Mutating a nanobody against a DUF982 domain-containing protein

The target, a DUF982 domain-containing protein from the Rhizobium/Agrobacterium group: MTTSELKVAVRPLHVEIDGVGRYRQVFSVDDLAALLLGGGWPQSAKADPAFHRALATSLDAMELYIDPETAREAFVRAAHAAGMHVLPDDMAEMRKAG

The starting nanobody, numbered sequentially along its chain: EVQLVESGGGLVQAGGSLRLFCAASGFTFSNYAMAWLRQAPGKRREWVALINPDGDRYYADSVKDRFTISRDNAKNTVSLQMNSLKPEDTAIYFCARFTGGRPALWGQGTQVTVSS

Modelled complex:
Amino acid sequence: MTTSELKVAVRPLHVEIDGVGRYRQVFSVDDLAALLLGGGWPQSAKADPAFHRALATSLDAMELYIDPETAREAFVRAAHAAGMHVLPDDMAEMRKAG
Amino acid sequence: EVQLVESGGGLVQAGGSLRLFCAASGFTFSNYAMAWLRQAPGKRREWVALINPDGDRYYADSVKDRFTISRDNAKNTVSLQMNSLKPEDTAIYFCARFTGGRPALWGQGTQVTVSS
Repeated sequence: MTTSELKVAVRPLHVEIDGVGRYRQVFSVDDLAALLLGGGWPQSAKADPAFHRALATSLDAMELYIDPETAREAFVRAAHAAGMHVLPDDMAEMRKAG
Repeated sequence: EVQLVESGGGLVQAGGSLRLFCAASGFTFSNYAMAWLRQAPGKRREWVALINPDGDRYYADSVKDRFTISRDNAKNTVSLQMNSLKPEDTAIYFCARFTGGRPALWGQGTQVTVSS
């Protein structure tokens, strides 16, 4: 038994998960969860509490229990804890560095 | 044929324990994240517990420290140990396979009823 559902949109982002300077685009909380659960997320970063919060909020947002923006914010924190940049969120800081 | 079959539900008094089982067939079980979700009458479905292929386990705050998800890749099974049960745990419990970050396939569910 499956229920097919419309994906829950999130304010778009690009996360540096495919290598240095290589970004993957995210449009939905489904995309957030897929990246967190996928093989590309650094294994050492999965121990950080920010990872669990990003996953939990993404799953809650899928069922409309919380605002997708909350899941997006948690995801950005998890990405930063894993050493990844997020666009557009990090653009001001990246311009200062270089 | 891809199939997930839940079992182990029943009636239990508050404070009690119950163990749910999920038998999977028709796909390479060890490659997929698996989860338990639940739906109580009049409420939306909610995730309860998730286990990755490598064994990492994650829980909703409402069940953390009371429920334990486990998998046996040799037997193609997922289980959910539920301790310290509360009336608000009453729901139909579904075993689910994740695809693309979303629970995409699940069984018919097993009823858990916790009486006060």

Every structure and binding effect described here is predicted by computation, not measured.

The first mutant combines Leu50→Phe and Tyr58→Arg in CDR2 with Leu105→Phe in CDR3, and the modelled interface deteriorates sharply, leaving no reliable pose. In the starting design, Leu50 rests on target Leu37, Tyr58 on target Phe51, His52 and Leu55, and Leu105 on target Thr2. Arginine probably suits that largely hydrophobic patch less well than tyrosine, though either phenylalanine could also contribute.

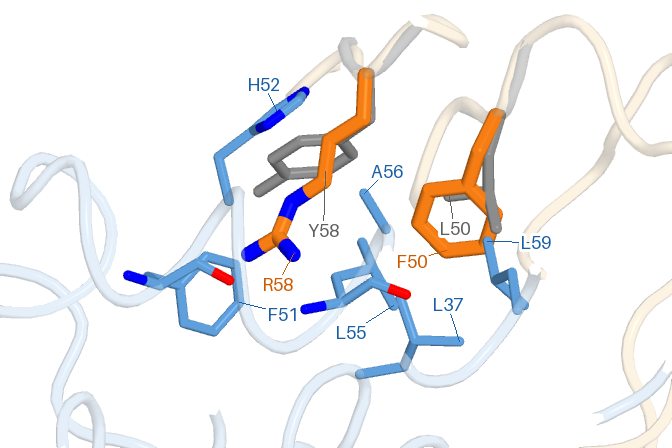
Tyr58→Arg and Leu50→Phe laid onto the earlier pose, with old side chains gray, new ones orange and target residues, including Leu37, Phe51, His52 and Leu55, blue. Dashes in these pictures mark polar contacts in a single prediction; the text goes by what most predictions agree on, which may be fewer bonds.

With Leu50→Ser and Tyr58→Leu, again on the starting design, the modelled interface deteriorates badly and the binder cannot be placed with confidence. Serine gives up greasy surface against target Leu37, while leucine stays hydrophobic but lacks the ring that lies against target Phe51 and His52. Either loss might be enough.

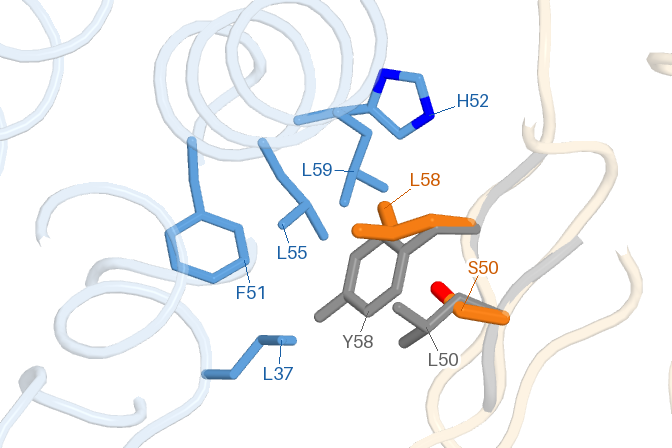
Tyr58→Leu and Leu50→Ser on the earlier pose, beside target Leu37, Phe51, His52 and Leu55.

Asp54→Glu in CDR2 and Gly100→Asp in CDR3 together improve the modelled interface, making this the running best. Glu54 only brushes target Gln43 and Lys46, as the aspartate did, and Asp100 grazes target Asp30 and Ala34. Elsewhere, binder Arg102 gains a hydrogen bond to the backbone of target Leu6, and binder Trp106 leaves target Met1. The benefit may be indirect, through how CDR3 sits.

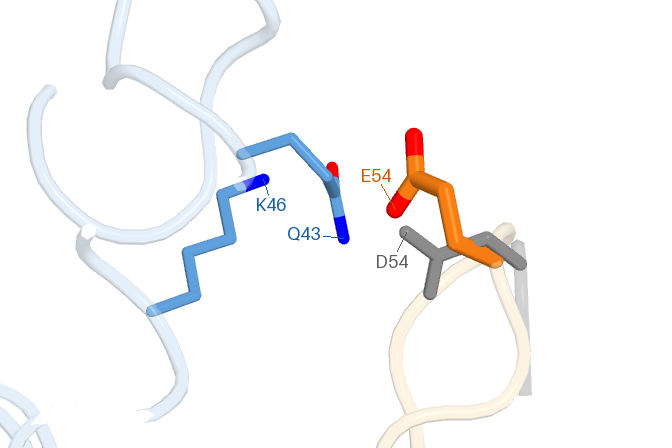
Asp54→Glu beside target Gln43 and Lys46.

Next come Gly101→Met and Arg102→Tyr in CDR3. The modelled interface deteriorates severely, and no dependable pose emerges. Arg102 had formed salt bridges with target Glu5 and Asp30 and leaned on target Met62, and tyrosine cannot supply that charge. Methionine also adds bulk where glycine lay close to the target helices.

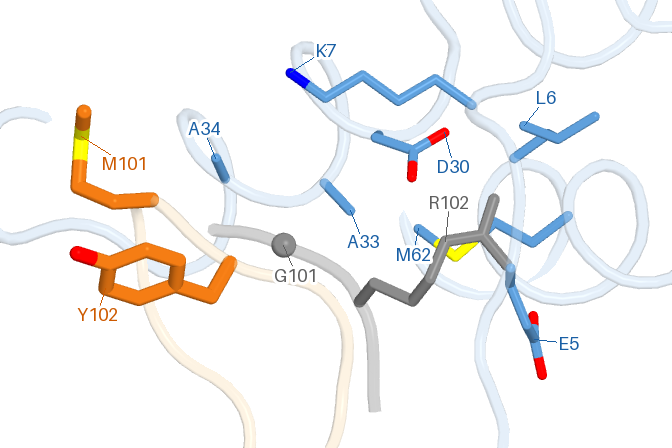
Arg102→Tyr and Gly101→Met on the earlier pose, near target Glu5, Asp30, Ala34 and Met62.

Tyr59→Ser in CDR2, with Asp100→Ser and Arg102→Val, makes the modelled interface deteriorate. Ser59 hydrogen-bonds to target His52 through its backbone, and Ser100 remains peripheral. Val102 still touches target Asp30, but the arginine's salt bridges and backbone bond to target Leu6 are gone, a plausible main cost. Binder Arg45 and Leu50 also lose packing against target Glu63 and Leu55, respectively.

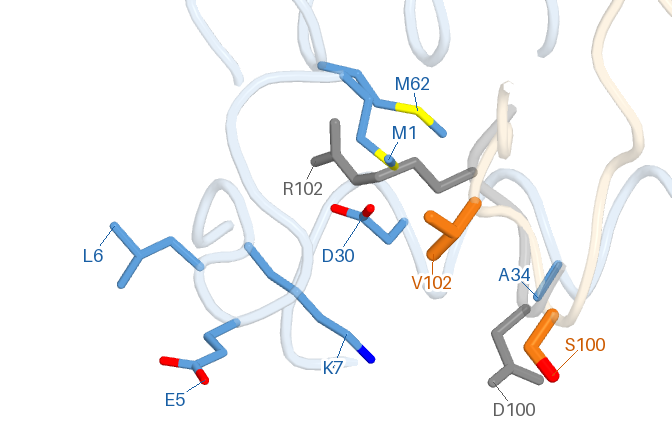
Arg102→Val and Asp100→Ser, with target Glu5, Leu6, Asp30, Ala34 and Met62.

A mutant carrying Tyr58→Asn, Phe98→Leu and Leu105→Val shows a large deterioration of the modelled interface and has no trustworthy pose. Leu105 was hardly engaged, so suspicion falls on the lost rings: Tyr58 covered the patch around target Phe51, and CDR3's Phe98 lay against target Leu37 and Leu59. Smaller side chains would probably leave those surfaces poorly covered.

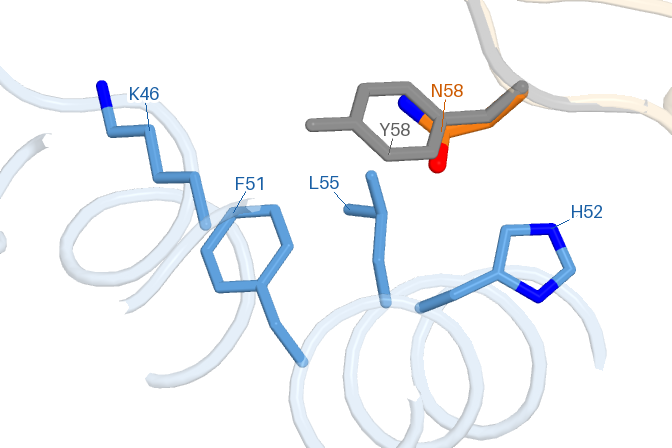
Tyr58→Asn on the earlier pose, facing target Lys46, Phe51, His52 and Leu55.

When Ala33→Tyr in CDR1 is paired with Glu54→Tyr, the modelled interface deteriorates steeply, and the binder's placement becomes uncertain. Binder Ala33 just reached target Leu37, so a ring there may not fit. Tyr54 also removes a negative charge near target Lys46.

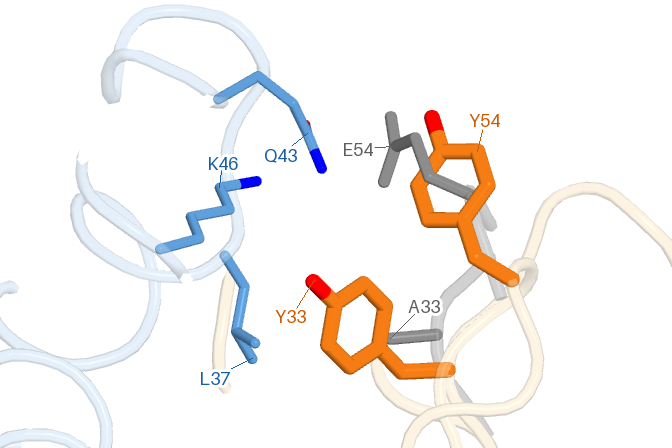
Ala33→Tyr and Glu54→Tyr, with target Leu37, Gln43 and Lys46.

For Tyr59→Arg with Gly101→Asp, the modelled interface deteriorates greatly, again without a credible pose. Tyr59 made only light contact with target His52. Gly101 skimmed target Asp30, Ala33, Ala34 and Met62, so aspartate there could bring both crowding and charge repulsion.

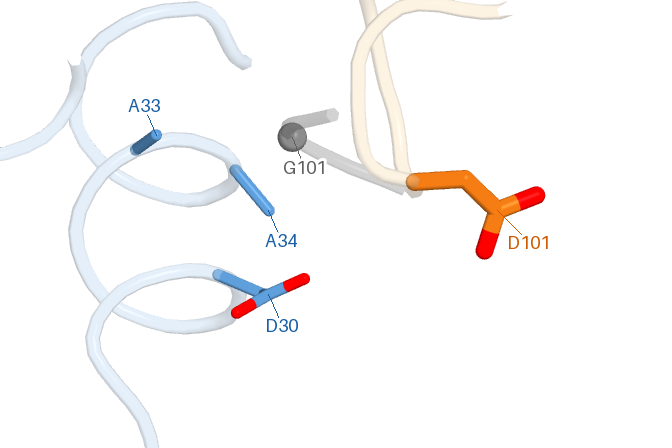
Gly101→Asp on the earlier pose, next to target Asp30, Ala33 and Ala34.

Leu50→Met, Glu54→Gly and Arg102→Lys cause the modelled interface to deteriorate heavily, and no convincing pose remains. Lysine keeps the charge but lacks the flat, hydrogen-bonding guanidinium group with which arginine engaged target Glu5 and Asp30. Still, methionine reshapes a contact with target Leu55 and glycine loosens CDR2, so lysine cannot be singled out.

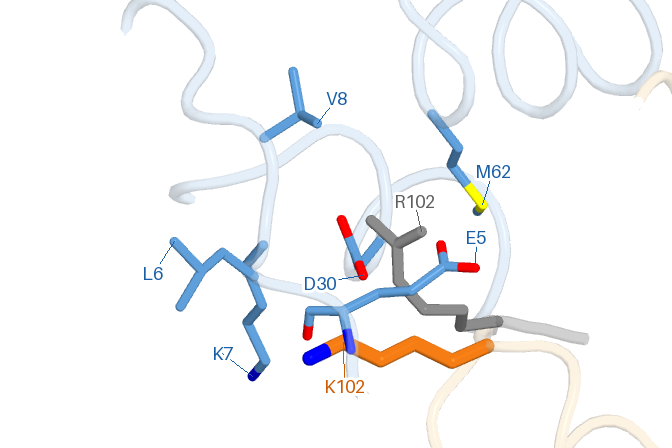
Arg102→Lys on the earlier pose, among target Glu5, Leu6, Asp30 and Met62.

With Asn31→Ser in CDR1, Arg57→Pro in CDR2 and Thr99→Glu in CDR3, the modelled interface improves, and this mutant takes over as the running best. None of these positions touches the target steadily before or after, and binder Leu50 loses its packing on target Leu55. The contacts do not explain the gain, although proline might stiffen the backbone next to binder Tyr58.

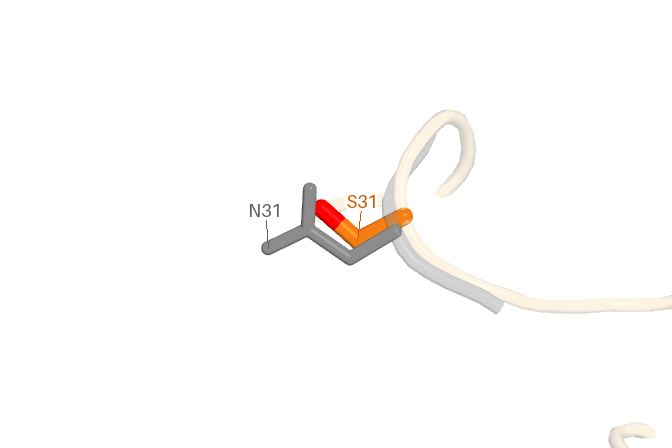
Asn31→Ser, with no target residue near enough to be drawn.

The pair Asn52→Trp in CDR2 and Arg102→His makes the modelled interface deteriorate drastically, with no pose that can be trusted. Tryptophan is very large for a position where asparagine only grazed target Lys46. Histidine, shorter and mostly neutral, is unlikely to preserve the arginine's salt bridge to target Asp30.

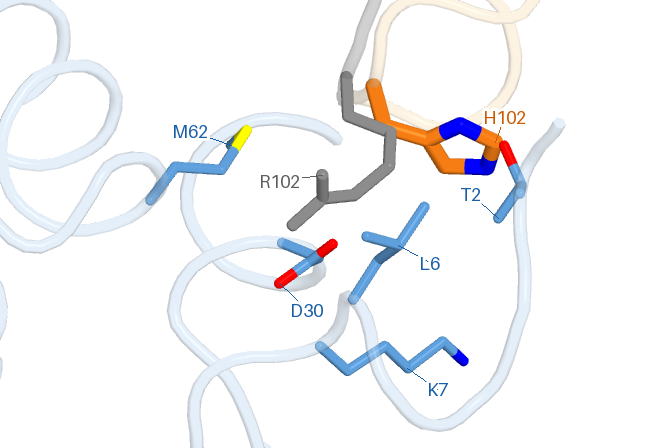
Arg102→His on the earlier pose, near target Lys7, Asp30 and Met62.

After Gly101→Val and Pro103→Phe in CDR3, the modelled interface deteriorates sharply. Both new side chains find partners: Val101 meets target Lys7, Asp30 and Ala34, and Phe103 meets target Leu59. But binder Phe98 trades target Leu59 for target Ala33, and binder Arg102 loses its salt bridge to target Asp30 and its contact with target Met62. The added bulk seems to displace more valuable interactions than it creates.

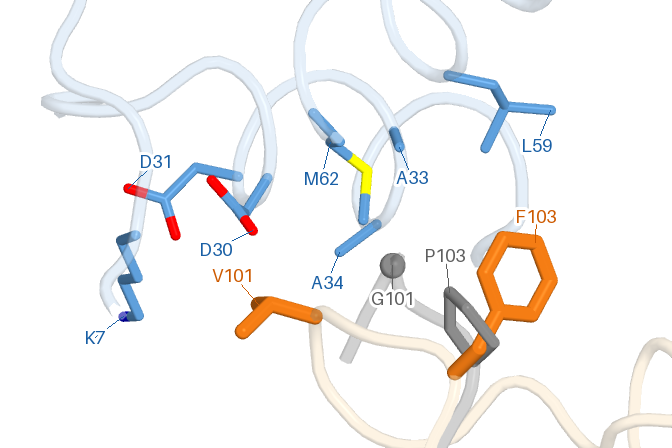
Gly101→Val and Pro103→Phe, with target Lys7, Asp30, Ala34, Leu59 and Met62.

Combining Leu50→Ala, Gly101→Arg and Arg102→Asn leads the modelled interface to deteriorate. The pose shifts, with Ala50 still against target Leu37, which binder Ala33 and Asn52 now also contact, and binder Leu37 reaching target Glu63. Asn102 makes a backbone hydrogen bond to target Lys7, but Arg101 merely brushes target Lys7 and Asp31. Moving the arginine along by one position thus does not recover the bridge to target Asp30, and binder Tyr58 also slips off target His52.

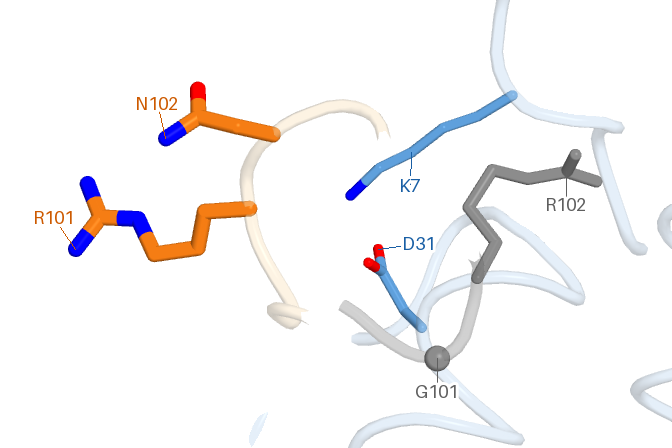
Arg102→Asn and Gly101→Arg near target Lys7 and Asp31, with the old binder laid onto the new pose.

Pro53→Ala and Asp56→Asn, both in CDR2, improve the modelled interface and are carried forward in the running best. Position 53 has no steady contact either way, and Asn56 gives up the aspartate's hydrogen bond to target Gln43. However, binder Glu54 now lies against that glutamine and forms a salt bridge with target Lys46, while binder Ala33 settles on target Leu37. Removing the proline or the competing negative charge may let Glu54 reach the lysine.

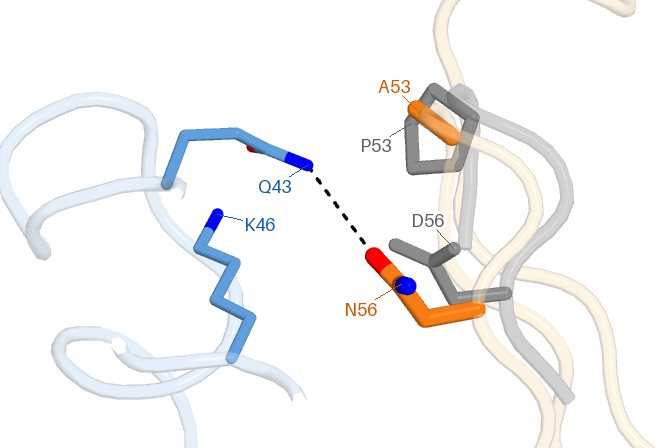
Asp56→Asn and Pro53→Ala, with target Gln43 and Lys46.

Leu50→Phe and Arg102→Val are now tried together, and the modelled interface deteriorates severely, with no reliable placement. Valine cannot form the salt bridge to target Asp30, and phenylalanine may crowd target Leu37. An earlier Val102 mutant kept a pose, which hints at a cost from Phe50, though the other mutations differ too.

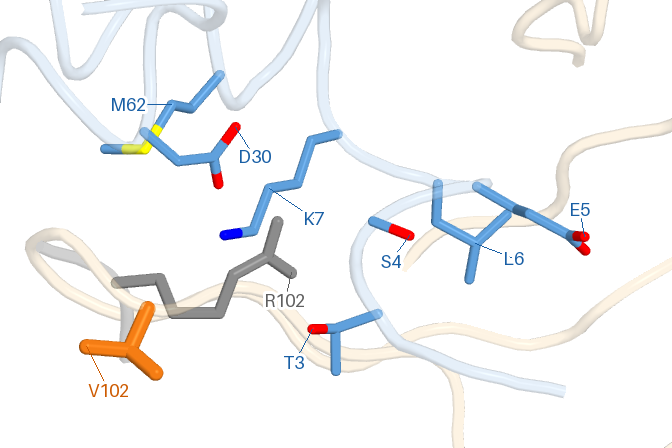
Arg102→Val, with target Glu5, Lys7, Asp30 and Met62.

Under Tyr59→Asn, Gly101→Ser and Arg102→Asn, the modelled interface deteriorates badly and the pose is unresolved. Tyr59 bonded to target His52 through its backbone, which asparagine could in principle also do. The likelier costs are the missing charge opposite target Asp30 and a side chain added where Gly101 lay close to the target.

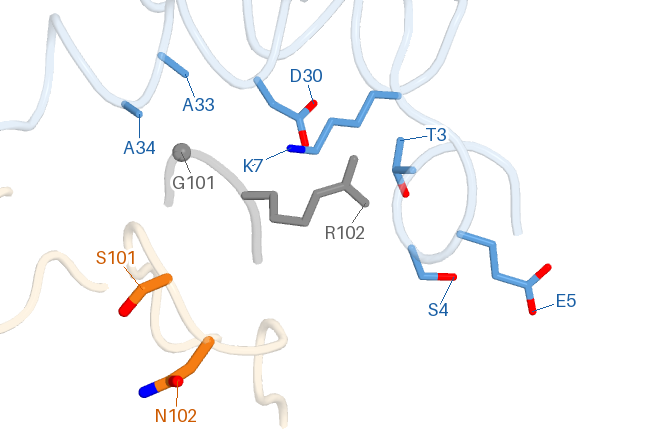
Arg102→Asn and Gly101→Ser on the earlier pose, near target Lys7, Asp30, Ala33 and Ala34.

Ala33→Phe, Asn56→Phe and Tyr58→Met bring a large deterioration in the modelled interface, with no believable pose. Methionine has neither Tyr58's ring, which covered target Phe51, His52 and Leu55, nor its hydroxyl for bonding to the backbone of target Lys46. Phe33 may crowd target Leu37, and Phe56 puts a hydrophobic ring beside polar target Gln43 and Lys46.

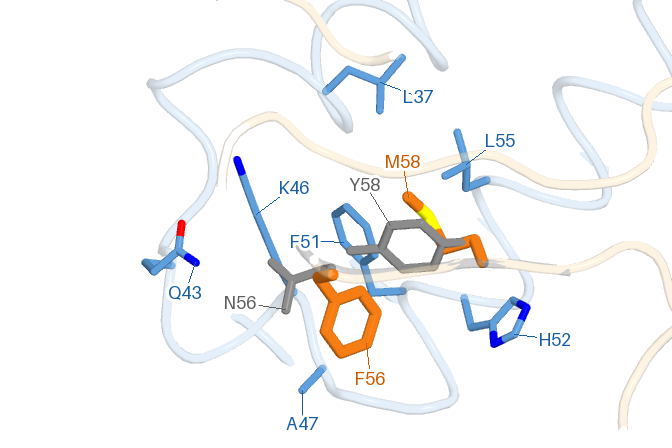
Tyr58→Met and Asn56→Phe on the earlier pose, with target Gln43, Lys46, Phe51, His52 and Leu55.

The best design overall carries Asn31→Ser, Pro53→Ala, Asp54→Glu, Asp56→Asn, Arg57→Pro, Thr99→Glu and Gly100→Asp. Its modelled interface is confidently predicted and greatly improved over the start.

Its sequence: EVQLVESGGGLVQAGGSLRLFCAASGFTFSSYAMAWLRQAPGKRREWVALINAEGNPYYADSVKDRFTISRDNAKNTVSLQMNSLKPEDTAIYFCARFEDGRPALWGQGTQVTVSS

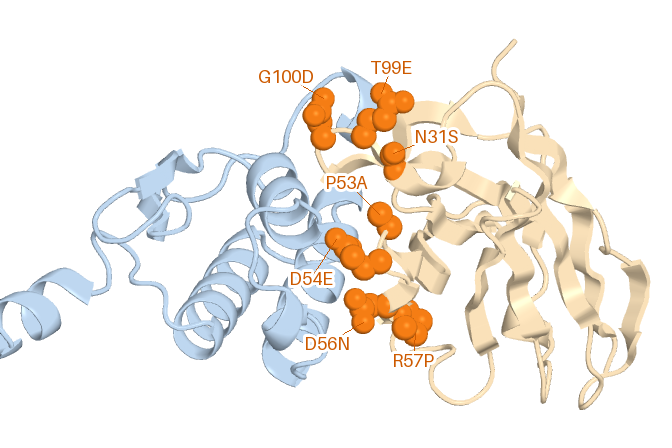
The whole final complex, with the target pale blue, the binder pale orange and side chains that differ from the start as orange spheres.

The predictions favor a hydrophobic center against the target's helices: binder Ala33, Leu50 and Phe98 on target Leu37, Phe98 and Trp47 on target Leu59, and Tyr58 across target Phe51, His52 and Leu55. Around it they favor matched charges, with binder Arg102 opposite target Asp30, Glu54 opposite target Lys46 and Arg45 opposite target Glu63. The framework, never mutated here, also contributes a hydrogen bond from Trp47 to target Asp60 and contacts from residues 44 to 46 with target Tyr65.

They disfavor replacing binder Leu50, Tyr58 or Arg102, adding a side chain at Gly101, or putting a ring at position 33. Every mutant that does so fares worse, although each carries other mutations as well. The predicted gains come from changes at the rim or away from the target that leave the central residues in place.